# Side-chain requirements of a nanobody interface with an Acinetobacter phage protein

The target is a protein from a bacteriophage of Acinetobacter, and the sequence used may represent a single domain of it. The binding site consists mostly of loops, together with a short stretch of strand. The binder is a nanobody of 119 residues.

Target sequence: MQLNSKVAVVGQRLKSTPEDVRSMPMAGAGTLNDGQVACDAGDGVRCSVVGGGLRPIGIVVHQHIGKNGSDSSGKEAYQQYDVPPIMRVGRIWVKPAVPITATGGKVYIRTANATTNNPLGSYQTSATDGTELVGATWDCISNADGMAIVQLRGA

Starting nanobody: QVQLQESGGGLVQAGGSLRLSCAASGSTSGINIMGWYRQAPGKLRELVAAISSDGFINYADSVKGRFTISRDNAKNTVYLQMNSLKAEDTAVYYCNAFRIRGRRYSDYWGQGTQVTVSS

Residues are numbered sequentially along each chain, not by an antibody scheme. All structures and outcomes come from computational prediction and may differ from what an experiment would find.

In the starting model, the binder's CDR3 lies against target Pro25, Met26, Val45, Arg46, Ile65, Gly66 and the segment from Gln80 to Val83. CDR1 also reaches Pro25 and Val45, while CDR2 and the framework residues Tyr37 and Leu47 between them meet target Arg22 and Asp43 to Val45. Each variant is built on, and compared with, the best design so far.

## 1. I100Y/R103H

In CDR3, Ile100 rests on target Val83, while Arg103 lies against target Ile65 and Gly66 and forms a backbone hydrogen bond with Val83. Placing I100Y/R103H in the binder greatly weakens predicted binding. The model finds no reliable placement for the nanobody, so contacts cannot explain the loss or assign it to either substitution. The starting design is kept.

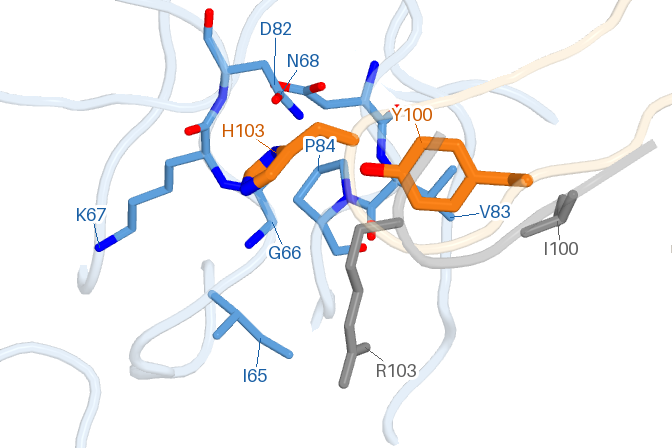
I100Y/R103H overlaid on the earlier pose near target Ile65, Gly66 and Val83, with old side chains in gray, new ones in orange and target residues in blue. Here and below, any dashes link polar atoms that lie close in one sampled model; the text goes by what most predictions agree on, which may be fewer bonds.

## 2. R104H/Y105R

Binder Arg104 forms a salt bridge with target Asp82 and a hydrogen bond to the Gln80 backbone. Binder Tyr105 sits among target Pro25, Met26, Tyr81 and Val83, hydrogen bonding to the backbones of Met26 and Tyr81. With R104H/Y105R, modelled binding worsens sharply, and no dependable pose emerges. Histidine probably replaces the salt bridge poorly, and arginine brings a charge into largely nonpolar surroundings.

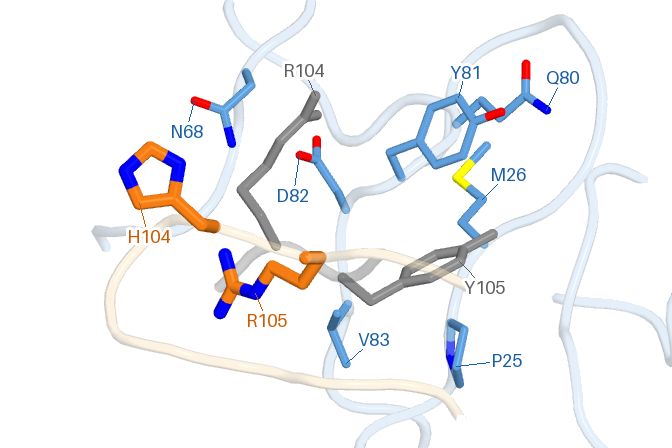
R104H/Y105R overlaid on the earlier pose, with target Pro25, Met26, Tyr81 and Asp82.

## 3. R103E/Y105H

This variant reverses the charge of binder Arg103, beside target Ile65 and Gly66, and shrinks the Tyr105 ring that lies between target Met26 and Tyr81. Predicted affinity falls steeply, and the pose is uncertain. Histidine may be too short and polar to stand in for tyrosine, although the glutamate could also be responsible.

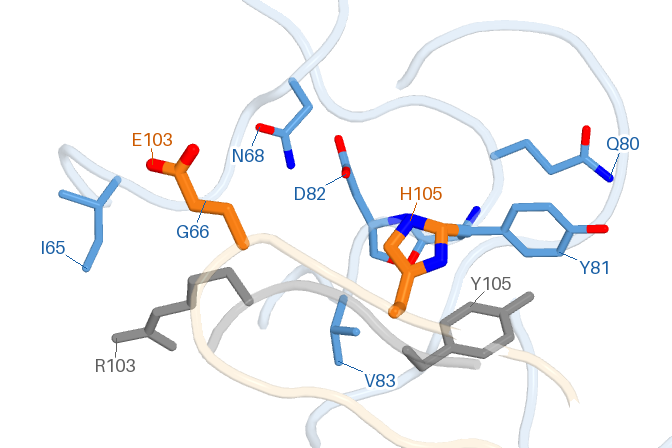
R103E/Y105H with target Ile65, Gly66, Tyr81 and Val83.

## 4. F98M/I100Y

In CDR3, Phe98 contacts target Val45 and Arg46, and Ile100 contacts target Val83. Incorporating F98M/I100Y is expected to raise affinity. Met98 keeps the phenylalanine's partners and also reaches target Pro25, Tyr100 stays on Val83, and binder Asp107 gains a salt bridge with target Arg46.

Flexible methionine may fit this surface better than a rigid ring, though the substitutions are not tested separately. Since I100Y also appears in variant 1, its effect evidently has to be judged alongside its partners. Both substitutions are carried forward.

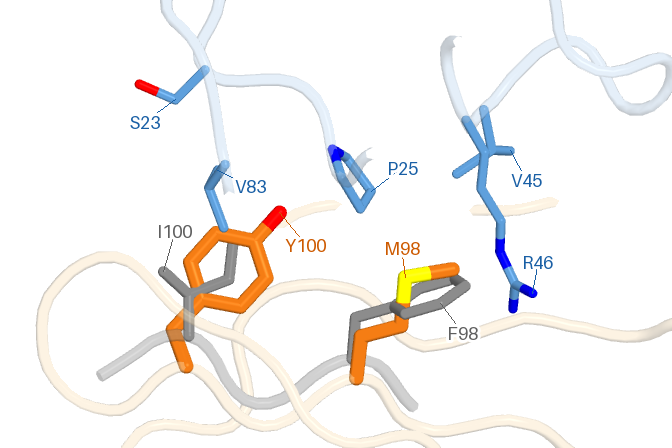
F98M/I100Y with target Pro25, Val45, Arg46 and Val83.

## 5. R103P/R104G

Binder Arg103 hydrogen bonds through its backbone to target Val83, and Arg104 now lies along target Asn68, Tyr81 and Asp82. The prediction for R103P/R104G is a large loss of binding. Pro103 retains only Gly66, and Gly104 merely grazes the target, although binder Tyr100 gains contact with target Pro25. Proline has no amide hydrogen to donate and glycine no side chain to pair with Asp82, which plausibly loosens the loop's hold.

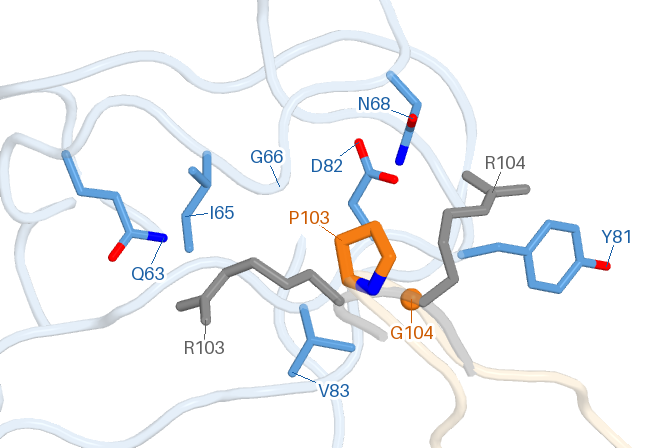
R103P/R104G with target Gly66, Tyr81, Asp82 and Val83.

## 6. Y100S/Y105R

Both binder tyrosines touch target Val83, and Tyr105 also contacts Pro25, Met26 and Tyr81. Introducing Y100S/Y105R severely weakens modelled binding. The nanobody has no well-defined position, perhaps because neither a small serine nor a charged arginine covers this nonpolar patch as a ring does.

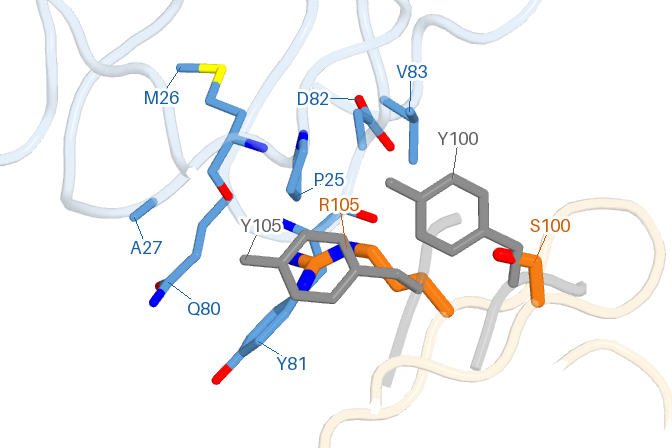
Y100S/Y105R overlaid on the earlier pose, with target Pro25, Met26, Tyr81 and Val83.

## 7. I33A/F56D

Ile33 in CDR1 touches target Val45, and Phe56 in CDR2 lies against target Arg22. For I33A/F56D, predicted binding worsens, though less drastically than in the other losses so far. Neither new residue keeps a consistent contact. Alanine is probably too short to reach Val45, and aspartate forms no lasting salt bridge with Arg22 despite its complementary charge.

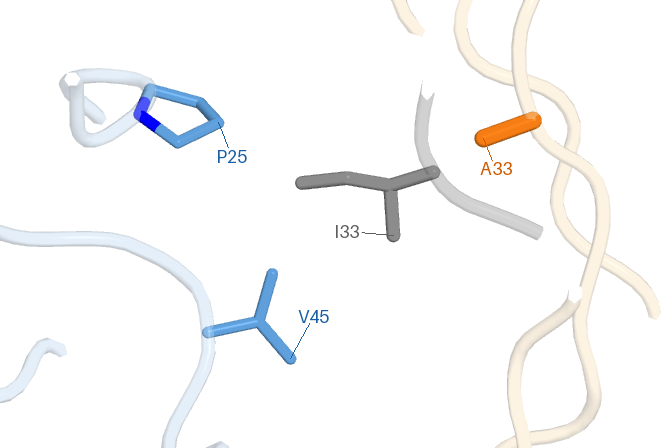
I33A with target Pro25 and Val45.

## 8. N58Q/M98W

Asn58 in CDR2 hydrogen bonds to the backbone of target Gly44, while binder Met98 fits against target Pro25, Val45 and Arg46. Computed affinity for the N58Q/M98W variant drops steeply, and no reliable complex is obtained. Both side chains grow, so crowding is a possible cause, particularly from the bulky tryptophan.

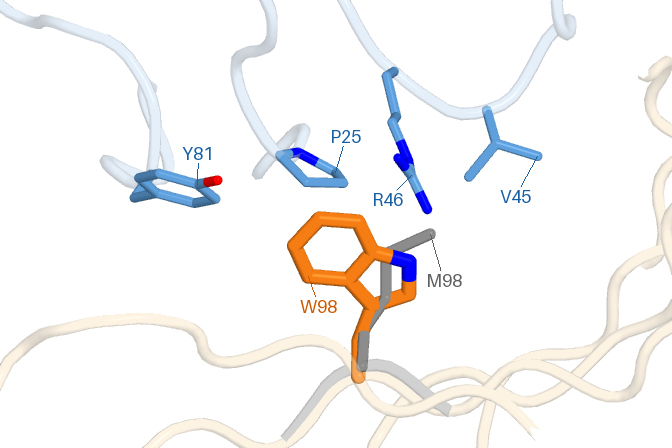
M98W overlaid on the earlier pose, with target Pro25, Val45 and Arg46.

## 9. F56H/R103H

Binder Phe56 rests on target Arg22, and binder Arg103 contacts target Ile65, Gly66 and the Val83 backbone. Incorporating F56H/R103H is predicted to boost affinity. His56 preserves the ring contact with Arg22 and adds a hydrogen bond, a plausible source of the gain. His103 stays against Ile65 and Gly66 but loses the backbone bond to Val83.

The Tyr100 and His103 pairing of variant 1 is therefore accommodated alongside Met98 and His56, for reasons the contacts do not reveal. Both substitutions join the best design so far.

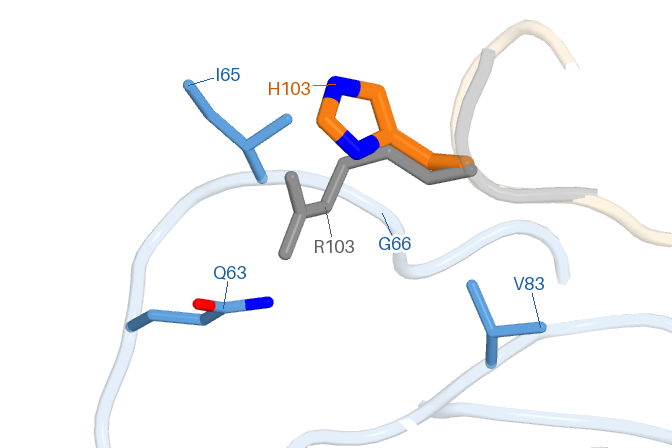
R103H with target Ile65, Gly66 and Val83.

## 10. N58K/Y105R

Binder Asn58 now only brushes target Gly44 and Val45, whereas Tyr105 retains its contacts around target Met26 and Tyr81. The modelled result for N58K/Y105R is a major loss, with no trustworthy pose. Arg105 has now fared badly with three different partners, which suggests, without isolating it, that this position needs its ring.

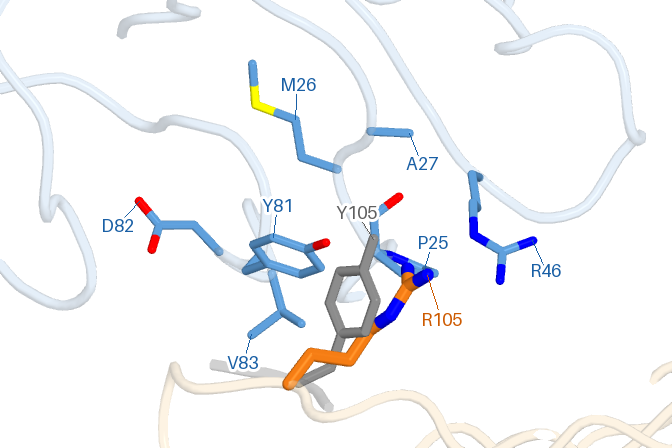
Y105R overlaid on the earlier pose, with target Pro25, Met26, Tyr81 and Val83.

## 11. H103R/R104D

Binder His103, beside target Ile65 and Gly66, reverts to arginine, and Arg104, paired with target Asp82, becomes acidic. H103R/R104D greatly weakens predicted binding and leaves the pose unresolved. Because earlier designs accommodate Arg103, the likelier cause is Asp104, which would face a like charge on Asp82.

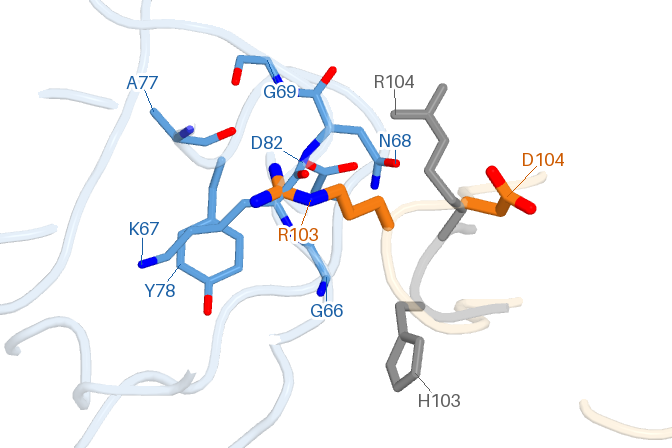
H103R/R104D overlaid on the earlier pose, with target Gly66, Asn68 and Asp82.

## 12. N96D/Y100R

Binder Asn96 makes only marginal contact with target Arg46. Binder Tyr100 lies on target Val83 and now hydrogen bonds to the Ser23 backbone. With N96D/Y100R, computed binding worsens considerably.

Asp96 forms a salt bridge with Arg46, and Arg100 still touches Val83, but the Ser23 bond disappears and the nanobody shifts. Binder Ile33, Leu47 and His56 lose their respective interactions with target Pro25, Val45 and Arg22, the last a hydrogen bond. The new ion pair apparently cannot repay these losses.

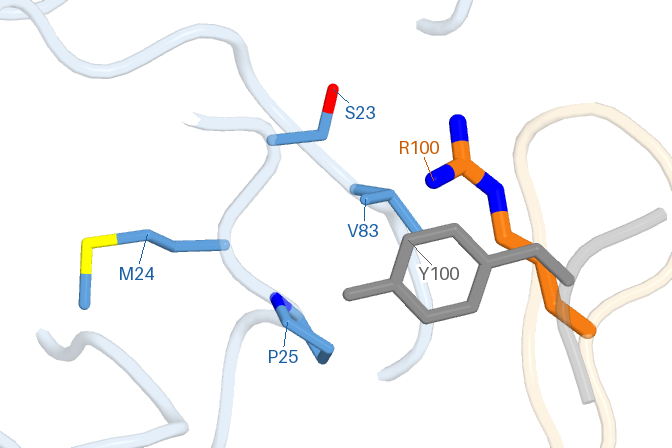
Y100R with target Ser23, Pro25 and Val83.

## 13. N58T/D107E

Binder Asn58 sits at the fringe of target Gly44 and Val45, and Asp107 in CDR3 pairs with target Arg46. Predicted affinity for the N58T/D107E variant goes up. Thr58 settles against Gly44, and Glu107 maintains the salt bridge. The compact, branched threonine may suit the exposed backbone at glycine, while the longer glutamate may reach Arg46 more comfortably. Either could account for the gain, and both are retained.

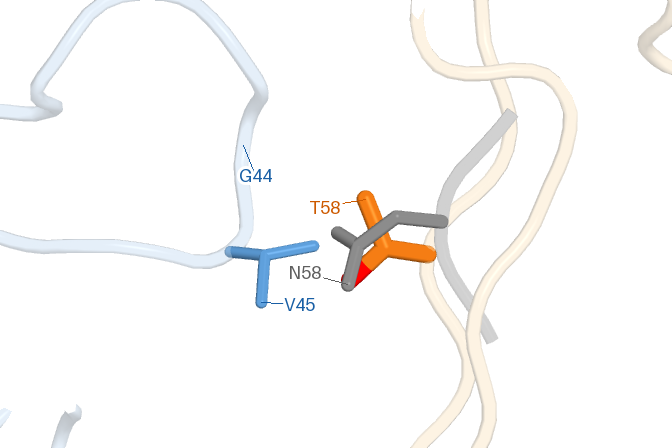
N58T with target Gly44 and Val45.

## 14. A50I/Y105L

Ala50 in CDR2 lightly touches target Val45, while binder Tyr105 fills the space among target Pro25, Met26, Tyr81 and Val83. Incorporating A50I/Y105L is expected to reduce affinity sharply, and the model cannot place the binder with confidence. Leucine is hydrophobic but lacks tyrosine's flat ring and hydroxyl, and isoleucine may also crowd Val45.

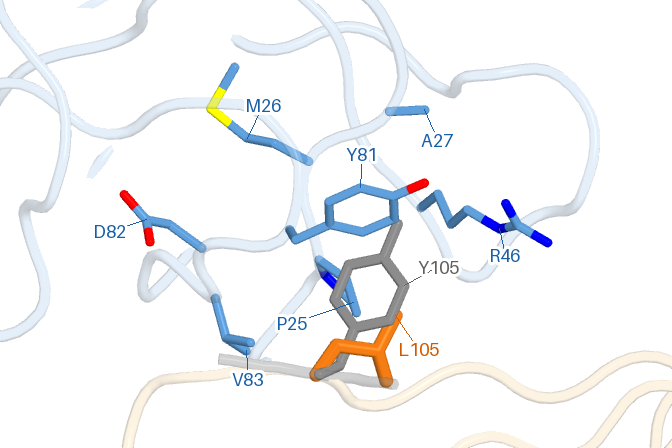
Y105L with target Pro25, Met26, Tyr81 and Val83.

## 15. I33D/Y100V

Binder Ile33 contacts target Pro25 and Val45, and binder Tyr100 spans target Ser23 and Val83. The prediction for I33D/Y100V is a large loss of binding. Asp33 and Val100 make only glancing contacts, the Ser23 hydrogen bond is gone, and framework Tyr37 loses a hydrogen bond to target Arg46. A carboxylate probably suits the nonpolar patch poorly, and valine appears too short to span the gap.

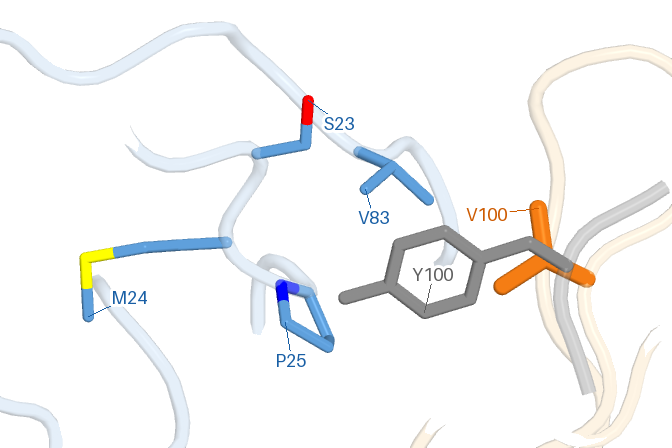
Y100V with target Ser23, Pro25 and Val83.

## 16. R104Y/Y105V

Binder Arg104 engages target Asn68, Gln80, Tyr81 and Asp82, next to the Tyr105 contacts with target Met26 and Tyr81. R104Y/Y105V markedly weakens modelled binding, and no convincing pose remains. The likely explanation is that Tyr104 cannot form the salt bridge and Val105 cannot fill the space the ring leaves.

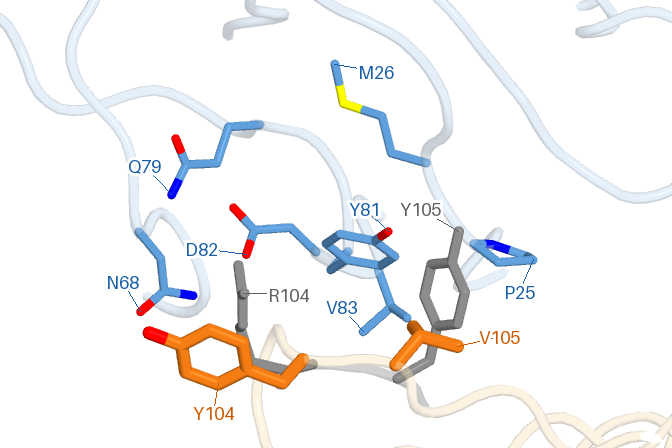
R104Y/Y105V overlaid on the earlier pose, with target Met26, Tyr81, Asp82 and Val83.

## The resulting design and the target's preferences

The best design overall is variant 13, which carries F56H/N58T/F98M/I100Y/R103H/D107E. Its interface is modelled with confidence, and its predicted binding is far better than that of the starting nanobody.

Final nanobody: QVQLQESGGGLVQAGGSLRLSCAASGSTSGINIMGWYRQAPGKLRELVAAISSDGHITYADSVKGRFTISRDNAKNTVYLQMNSLKAEDTAVYYCNAMRYRGHRYSEYWGQGTQVTVSS

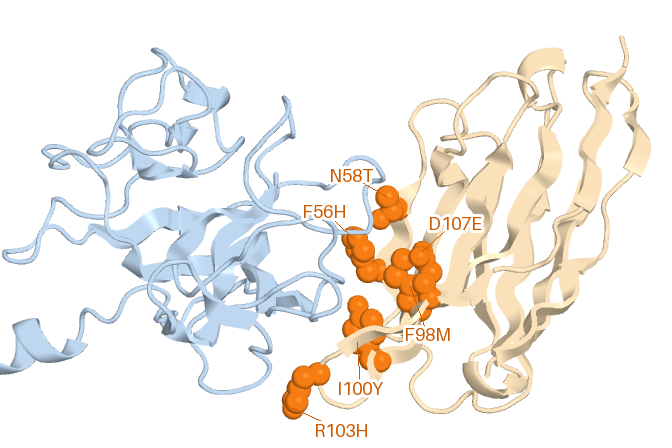
The final complex, with the target in pale blue, the binder in pale orange and side chains that differ from the start as orange spheres.

The predictions favor an interface built on binder Arg104 and Tyr105. The arginine supplies a long, positive side chain for target Asp82, and the tyrosine a hydrogen-bonding ring among target Pro25, Met26, Tyr81 and Val83. Every variant that replaces either fares much worse, although each also carries a second substitution.

Around this core, the models prefer nonpolar side chains of moderate size, binder Ile33 and Met98, over target Pro25 and Val45. They favor a tyrosine at binder position 100 that reaches from target Val83 to Ser23, and accept histidine or arginine at 103, depending on context. At the margins, the preferred binder residues are a polar ring at 56 for target Arg22, a compact threonine at 58 for target Gly44, and an acid at 107 for target Arg46.

The predictions argue against small or charged residues at binder positions 33 and 100, and more tentatively against added bulk at 50, 58 and 98. They also disfavor an acid facing target Asp82, and a new salt bridge that comes at the expense of the surrounding fit.